Side-chain swaps in a nanobody against a DUF732 domain-containing protein

The target is a DUF732 domain-containing protein from Actinomycetes.

Target sequence: MTAYRHIRSSVIPAAALLIAAAPMSRADPIDFYHDVTAIGVTSSDGEEGVIDIGKAICYALEHGRTPEQVARQLFYNSAVSNKNNGISLEQARQEVTFAVNDMCPP

Starting nanobody, numbered sequentially along the chain: QVQLVESGGGLVQAGGSLRLSCAASGALSSLRIVTWFRQAPGKEREFVAAVIIGNDATTYLPSVKGRFTISRDNAKNTVYLQMSSLKPEDTAVYYCGGIEGRTRRGRRRKSYWGQGTQVTVSS

The predicted pose of the binder on its target:
Amino acid sequence: MTAYRHIRSSVIPAAALLIAAAPMSRADPIDFYHDVTAIGVTSSDGEEGVIDIGKAICYALEHGRTPEQVARQLFYNSAVSNKNNGISLEQARQEVTFAVNDMCPP
Amino acid sequence: QVQLVESGGGLVQAGGSLRLSCAASGALSSLRIVTWFRQAPGKEREFVAAVIIGNDATTYLPSVKGRFTISRDNAKNTVYLQMSSLKPEDTAVYYCGGIEGRTRRGRRRKSYWGQGTQVTVSS
């Protein structure tokens, strides 16, 4: 969609591809991409980069991190990577919520 | 199908205030997120603020946090952007966008955009 192509926002690195739509009973990484970009979170690696970050969120949660711990790490990492011009903690918390709802396995 | 129409833009002096409205033709509850973006001439479109329709959570571009407030009024089917302490760098066309909630199999979640409303902040 042309409306989202050049949104200025925080930069987060790279790489994944979704090939198949899941059944309606499972979340879809494309939904995660659309939701987080709607709240101003993007990646220099585009859709693939955003989906990779979603996968990293799900991994951290599966391995014992709480949603708040993950959100604070995302916030910190984005601030460091963008010389304190990264995403807000509020954006990071919503990013984690979207990952849980849209992307992470039950 | 949802149509979004922005209004409330105009010319205002620095330090002034404006309230933008984004009126929806369908129920706001069919959208998951409503977002304000802005685009100044020669610049890329920039996220400004969003509201999550289900729980009213909000997010803001850091440079506008504390000056801008996004809100909604379900009775009027409208999302607002209250802008205060306006600065010349806030000058842009402001767009209201919305994205549908999750749909069934074969999904193409539709996004909707208004035509934009000009905000000009003079010194």

All structures and binding effects described here are model predictions, and none is an experimental finding.

Design 1. T103Y may render the binder far less potent than the starting sequence, which serves as the reference until it is bettered. The binder's Thr103, in CDR3, has no stable contact with the target, yet with tyrosine there the complex cannot be placed reliably. The contacts do not explain the loss.

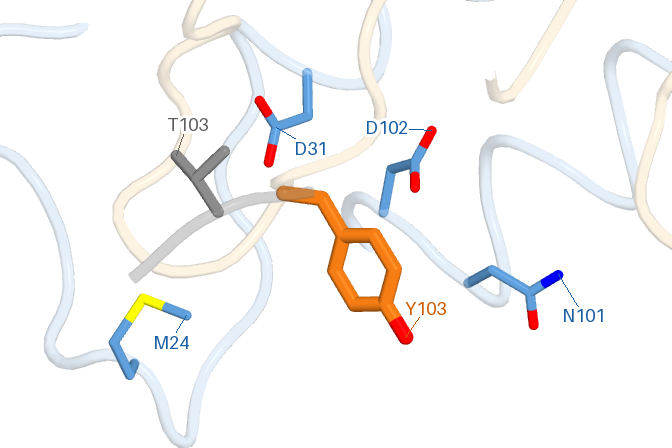
T103Y overlaid on the reference pose near target Met24, Asp31, Asn101 and Asp102, with the old side chain gray, the new one orange and target residues blue. Throughout, dashed lines are the polar contacts of just the one model drawn; some don't hold up in repeat predictions, and the text doesn't count them.

Design 2. The binder is altered by R102Y+R109G, and its predicted grip is greatly loosened. In the reference, both CDR3 arginines form salt bridges with target Asp31, and Arg109 also pairs with target Asp35. The variant has no dependable binding pose. Removing both positive charges from this acidic patch is a plausible cause, though the two swaps cannot be separated.

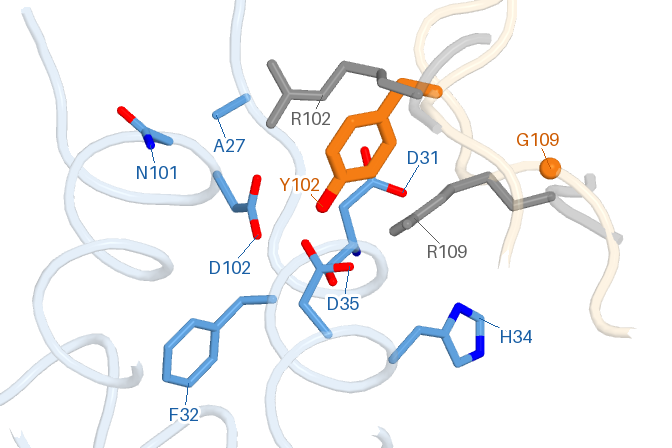
R102Y+R109G overlaid on the reference pose near target Asp31, His34, Asp35 and Asn101.

Design 3. Scoring R32Y+I33V suggests much poorer binding. In CDR1, Arg32 forms salt bridges with target Asp35 and Asp102, while Ile33 rests against target Asp35, Ala38, Ile39 and Phe98. Tyrosine removes the charge and valine shortens the hydrophobic side chain. Either could matter, and the variant's position on the target is uncertain.

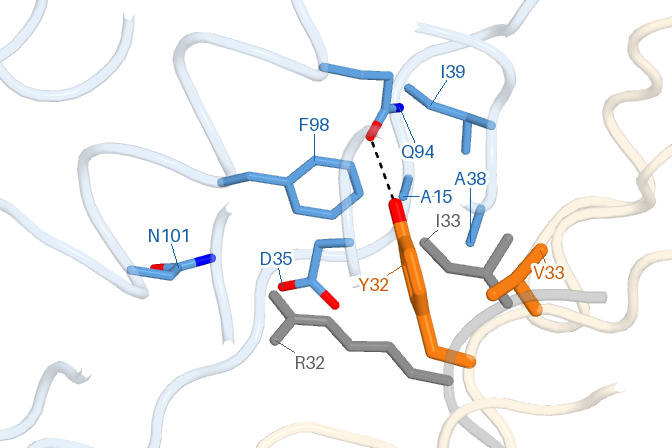
R32Y+I33V with target Asp35, Ala38, Ile39 and Phe98.

Design 4. A50W+T103I may make the binder far less potent than the reference. The small Ala50 of CDR2 lies against target Ile39, whereas Thr103 has no lasting partner. No reliable pose emerges. Tryptophan may be too large for the space beside Ile39, but design 1 shows that binder position 103 can also be sensitive.

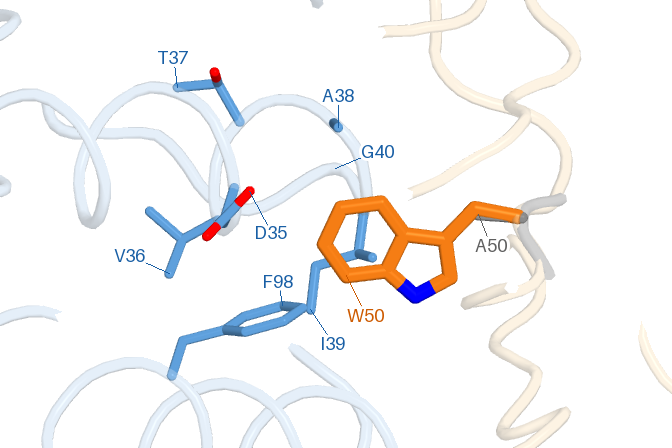
A50W overlaid on the reference pose near target Ala38, Ile39 and Gly40.

Design 5. With I33L+R107Q, the binder's modelled hold on the target is much weaker. Leucine keeps the hydrophobicity of Ile33 but moves its branch point, which could spoil the fit against target Ala38, Ile39 and Phe98. Arg107 in CDR3 has no steady contact to lose, although its charge is removed. The variant does not settle into a clear pose, so the cause stays open.

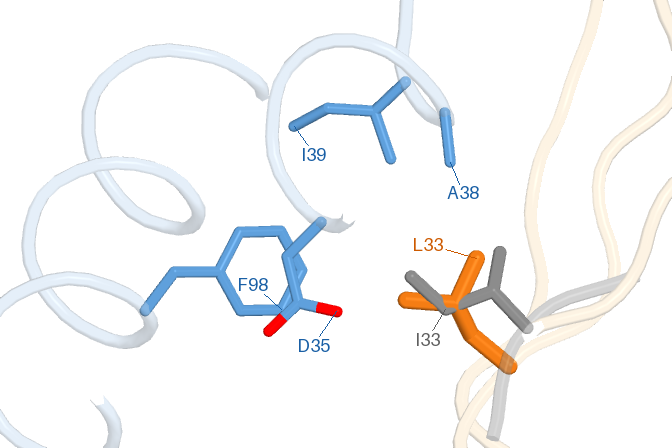
I33L with target Asp35, Ala38, Ile39 and Phe98.

Design 6. Scoring T59F suggests much better binding. Thr59 in CDR2 touches target Gln91 and Gln94. Phenylalanine keeps these contacts and extends to target Ile39 and Glu90, while the binder's Ile52 gains contact with Gln94. The ring probably fills space between two helical stretches of the target. This appears to outweigh a lost salt bridge from binder Lys65 to Glu90, a lost hydrogen bond from binder Arg109 to the target Asp31 backbone, and the approach of binder Arg102 to the like-charged target Arg26. Design 6 becomes the reference.

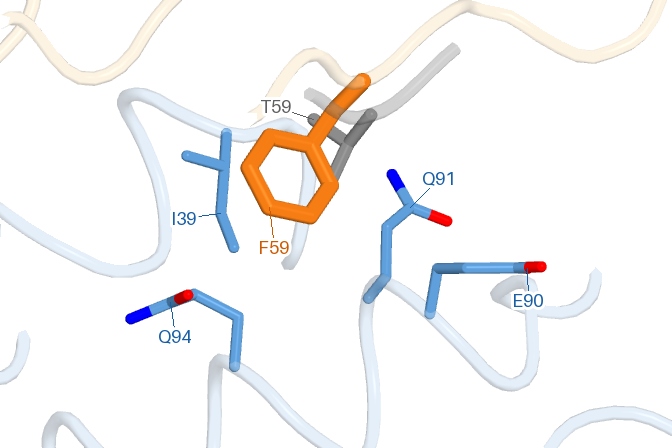
T59F with target Ile39, Glu90, Gln91 and Gln94.

Design 7. I33L+R104Y may leave the binder far less potent than the new reference. Ile33 is again taken from its site against target Ala38, Ile39 and Phe98, while Arg104 in CDR3 only grazes target Ala21, Ala22 and Met24. No trustworthy pose results. Sharing I33L with design 5 casts suspicion on leucine, although that swap is not tested alone.

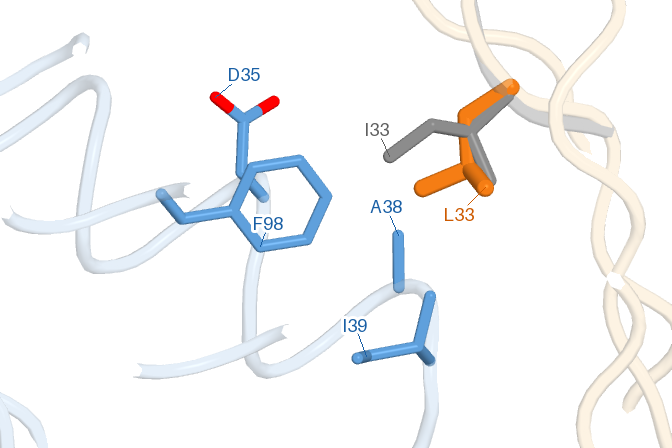
I33L overlaid on the reference pose near target Asp35, Ala38, Ile39 and Phe98.

Design 8. The binder is altered by A57S+S111I, and its predicted grip is tightened. Position 57 in CDR2 has no stable target contact with either side chain. In CDR3, Ser111 also has none, but Ile111 lies against target His34, whose ring offers a surface for nonpolar packing. The binder's Arg109 regains its hydrogen bond to the target Asp31 backbone, and its Arg102 moves away from target Arg26 while losing a hydrogen bond to the target Asn101 backbone. The His34 contact is a likely contributor, but the gain belongs to the pair. Both swaps enter the reference.

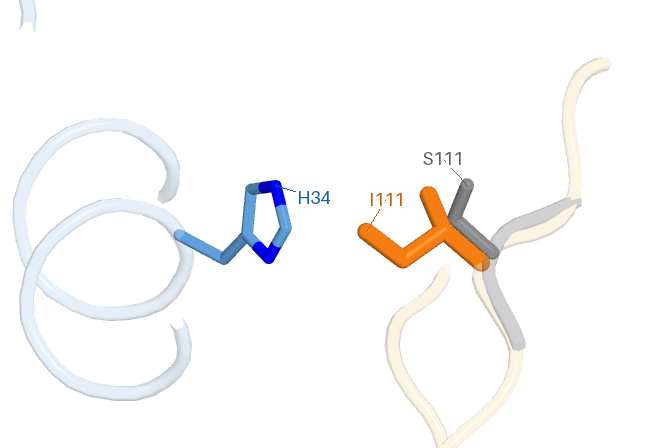
S111I with target His34.

Design 9. Scoring I33T+R109Y suggests poorer binding. Of the contacts Ile33 makes with target Asp35, Ala38 and Phe98, the smaller, more polar threonine keeps only Ala38. Tyr109 gives up the arginine's salt bridges to target Asp31 and Asp35, instead lying against Asp31 and His34 and hydrogen bonding to Asp35. The binder's Arg32 regains a salt bridge with Asp35. The loss could reflect thinner packing at position 33, the missing charge at 109, or both.

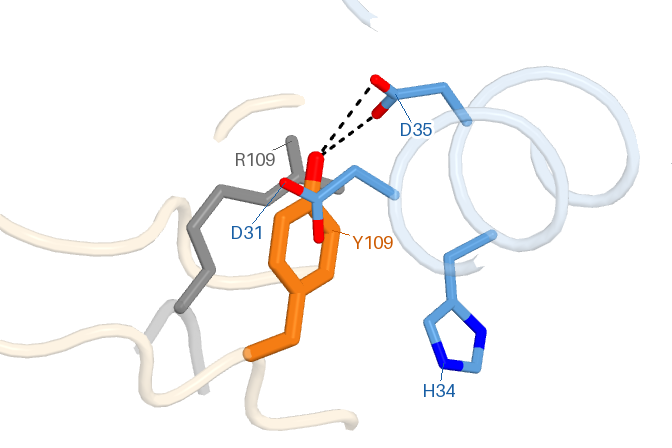
R109Y with target Asp31, His34 and Asp35.

Design 10. I99T+R109F may render the binder less potent than the reference. Ile99 in CDR3 touches target His34, and threonine loses that contact. Phe109 reaches His34 but has neither the charge nor a hydroxyl to bond with target Asp31 or Asp35. The pose shifts, and although binder Arg32 again pairs with Asp35, this apparently does not make up for the losses at the two positions.

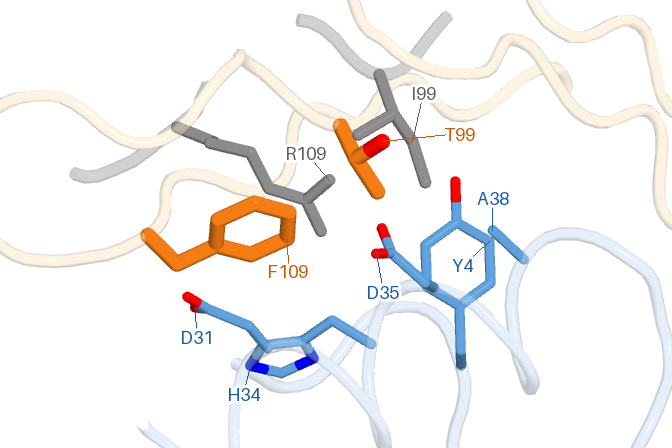
I99T+R109F with target Asp31, His34, Asp35 and Ala38.

Design 11. A50V is introduced, and the expected grip is greatly loosened. Valine touches target Ile39 just as alanine does, but the binder shifts and its Ile33 loses contact with target Ala38. Two extra methyl groups seem enough to disturb a close fit, which agrees with the result for tryptophan in design 4.

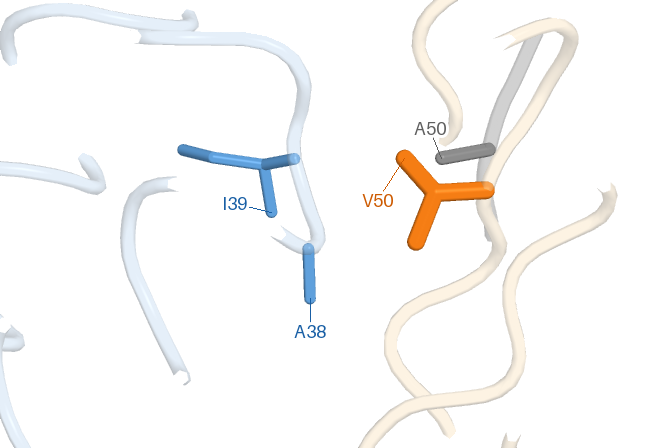
A50V with target Ala38 and Ile39.

Design 12. Scoring I99F+R109Y suggests better binding. Phe99 lies against target Ala38, where Ile99 touched His34. Tyr109 trades the arginine's salt bridges for packing along target Asp31, His34 and Asp35, plus a hydrogen bond to Asp35. Elsewhere on the binder, Arg32 pairs with Asp35, while Ile33 loses contact with Asp35 and Phe47 with Ala38. The two rings plausibly cover this helix face well, with the hydroxyl serving the aspartate. R109Y also appears in the weaker design 9, so its companion swap evidently matters. The pair is carried into the reference.

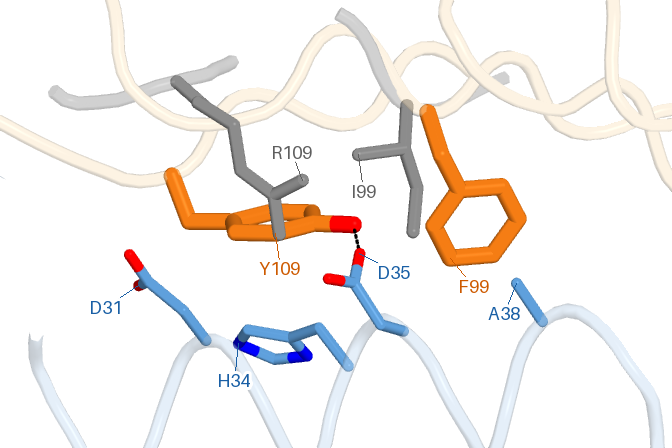
I99F+R109Y with target Asp31, His34, Asp35 and Ala38.

Design 13. I111L may make the binder far less potent than the reference. Leucine fails to keep the contact that Ile111 makes with target His34, and the binder's Tyr109 loses its packing against target Asp31 and Asp35. The two side chains are isomers, so shape is the likely issue. The β-branched isoleucine may both reach His34 and support the nearby tyrosine.

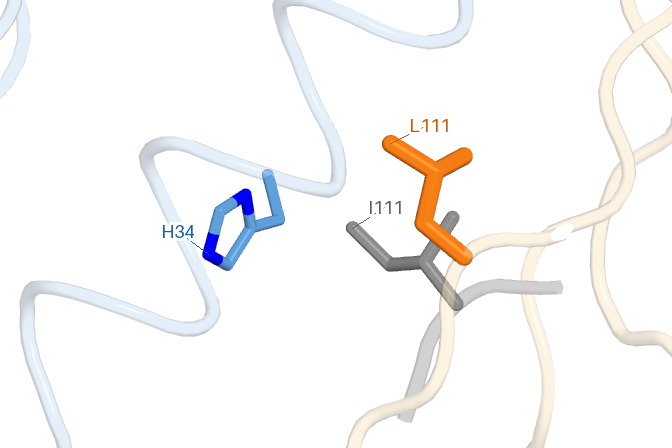
I111L with target His34.

Design 14. The binder is altered by F59Y, and its predicted grip stays about as it was. Tyrosine keeps the ring's contacts with target Ile39, Glu90, Gln91 and Gln94 and adds a hydrogen bond to Gln94. The bond brings no clear benefit, perhaps because it only offsets the cost of taking the hydroxyl out of water. The reference keeps Phe59.

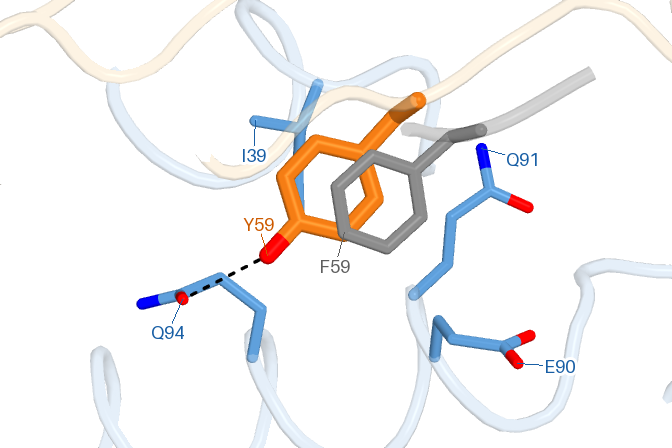
F59Y with target Ile39, Glu90, Gln91 and Gln94.

Design 15. Scoring G106I+Y109G suggests much poorer binding. Gly109 only brushes target Asp31, giving up the tyrosine's packing along Asp31, His34 and Asp35 and its hydrogen bond. The binder's Ile33 recovers contact with Asp35. Position 106 has no steady partner before or after. Removal of the ring is the most visible explanation, although replacing the flexible Gly106 could also strain CDR3.

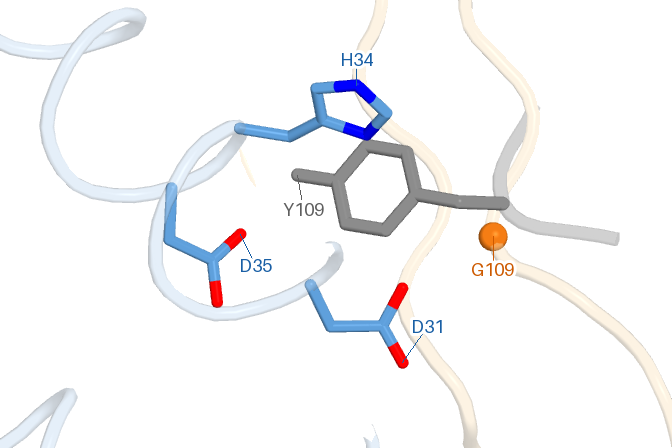
Y109G with target Asp31, His34 and Asp35.

Design 16. A50M+Y109Q may render the binder far less potent than the reference. Methionine adds bulk where Ala50 meets target Ile39. Glutamine can form hydrogen bonds but lacks the ring that Tyr109 lays along target Asp31, His34 and Asp35. The pose is unresolved. Crowding at position 50 would fit designs 4 and 11, so glutamine cannot be judged separately.

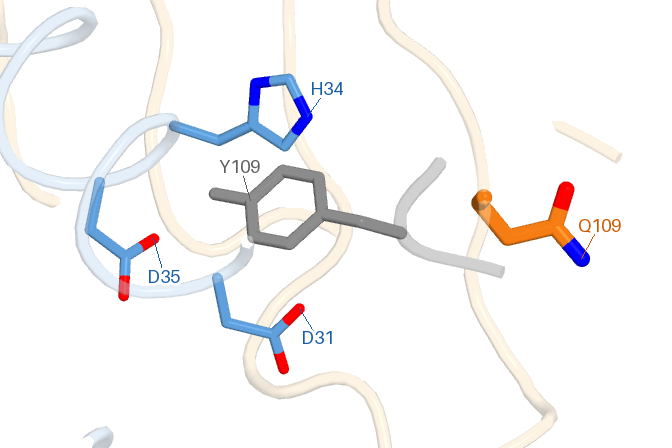
Y109Q overlaid on the reference pose near target Asp31, His34 and Asp35.

Design 17. With F99L+R102G, the binder's computed hold is loosened. Leu99 touches target His34 and Asp35 in place of Ala38. Gly102 loses the arginine's salt bridges to target Asp28 and Asp31 and scarcely reaches Asp31. The pose shifts, the binder's Tyr109 stops packing against Asp35, and the backbone of its Thr103 gains a hydrogen bond to Asp31. The lost charge pairing and the lost ring may both contribute.

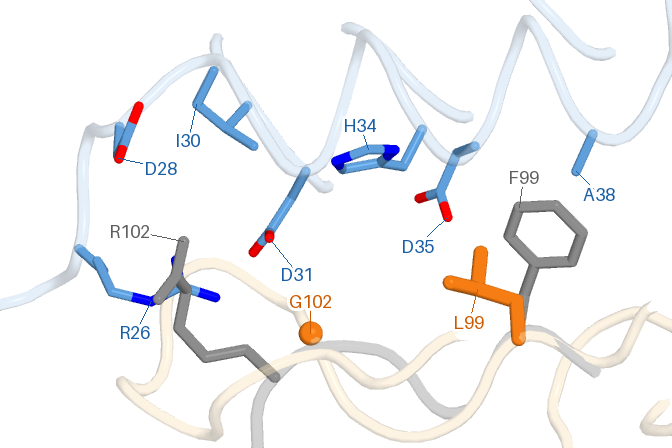
F99L+R102G with target Asp28, Asp31, His34, Asp35 and Ala38.

The best design overall is design 12, which carries A57S+T59F+I99F+R109Y+S111I. Its interface is modelled with confidence, and it is predicted to bind far better than the starting nanobody.

Final sequence: QVQLVESGGGLVQAGGSLRLSCAASGALSSLRIVTWFRQAPGKEREFVAAVIIGNDSTFYLPSVKGRFTISRDNAKNTVYLQMSSLKPEDTAVYYCGGFEGRTRRGRRYKIYWGQGTQVTVSS

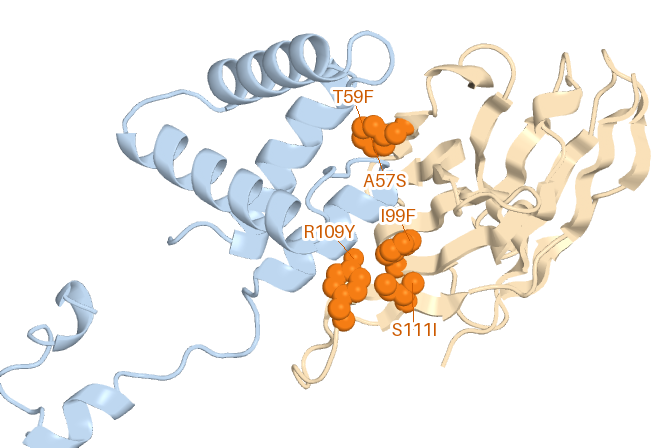
The whole final complex, with the target pale blue, the binder pale orange and the side chains that differ from the start shown as orange spheres.

On this target, the predictions favor aromatic and well-fitted hydrophobic side chains over two helical stretches, with positive charge kept beside the aspartates. Against target Ile39, Glu90, Gln91 and Gln94, the preference is for a ring at binder position 59, with phenylalanine and tyrosine about equal. Along the target face from Asp31 to Ala38, the favored set is Phe99 on Ala38, Tyr109 across Asp31, His34 and Asp35, and Ile111 on His34. The support for Phe99 and Tyr109 applies to them as a pair.

The favored binder also keeps Arg102 against target Asp28 and Asp31, Arg32 against Asp35, and Ile33 against Ala38 and Phe98, although these three are only ever swapped alongside other residues. Beside target Ile39, binder position 50 is best left as a small alanine. The binder's Thr35, hydrogen bonded to the target Ala38 backbone, Phe47 on target Ile39 and Gly40, and Ile52 on target Gln94 complete the interface but are untested.

The predictions most clearly disfavor extra bulk at binder position 50, leucine at 111 and tyrosine at 103. Designs that replace Ile33, remove Arg32 or Arg102, or reduce position 109 to glycine are also predicted to bind less well. Even chemically conservative swaps can be costly here, which suggests that side-chain shape counts as much as chemical class.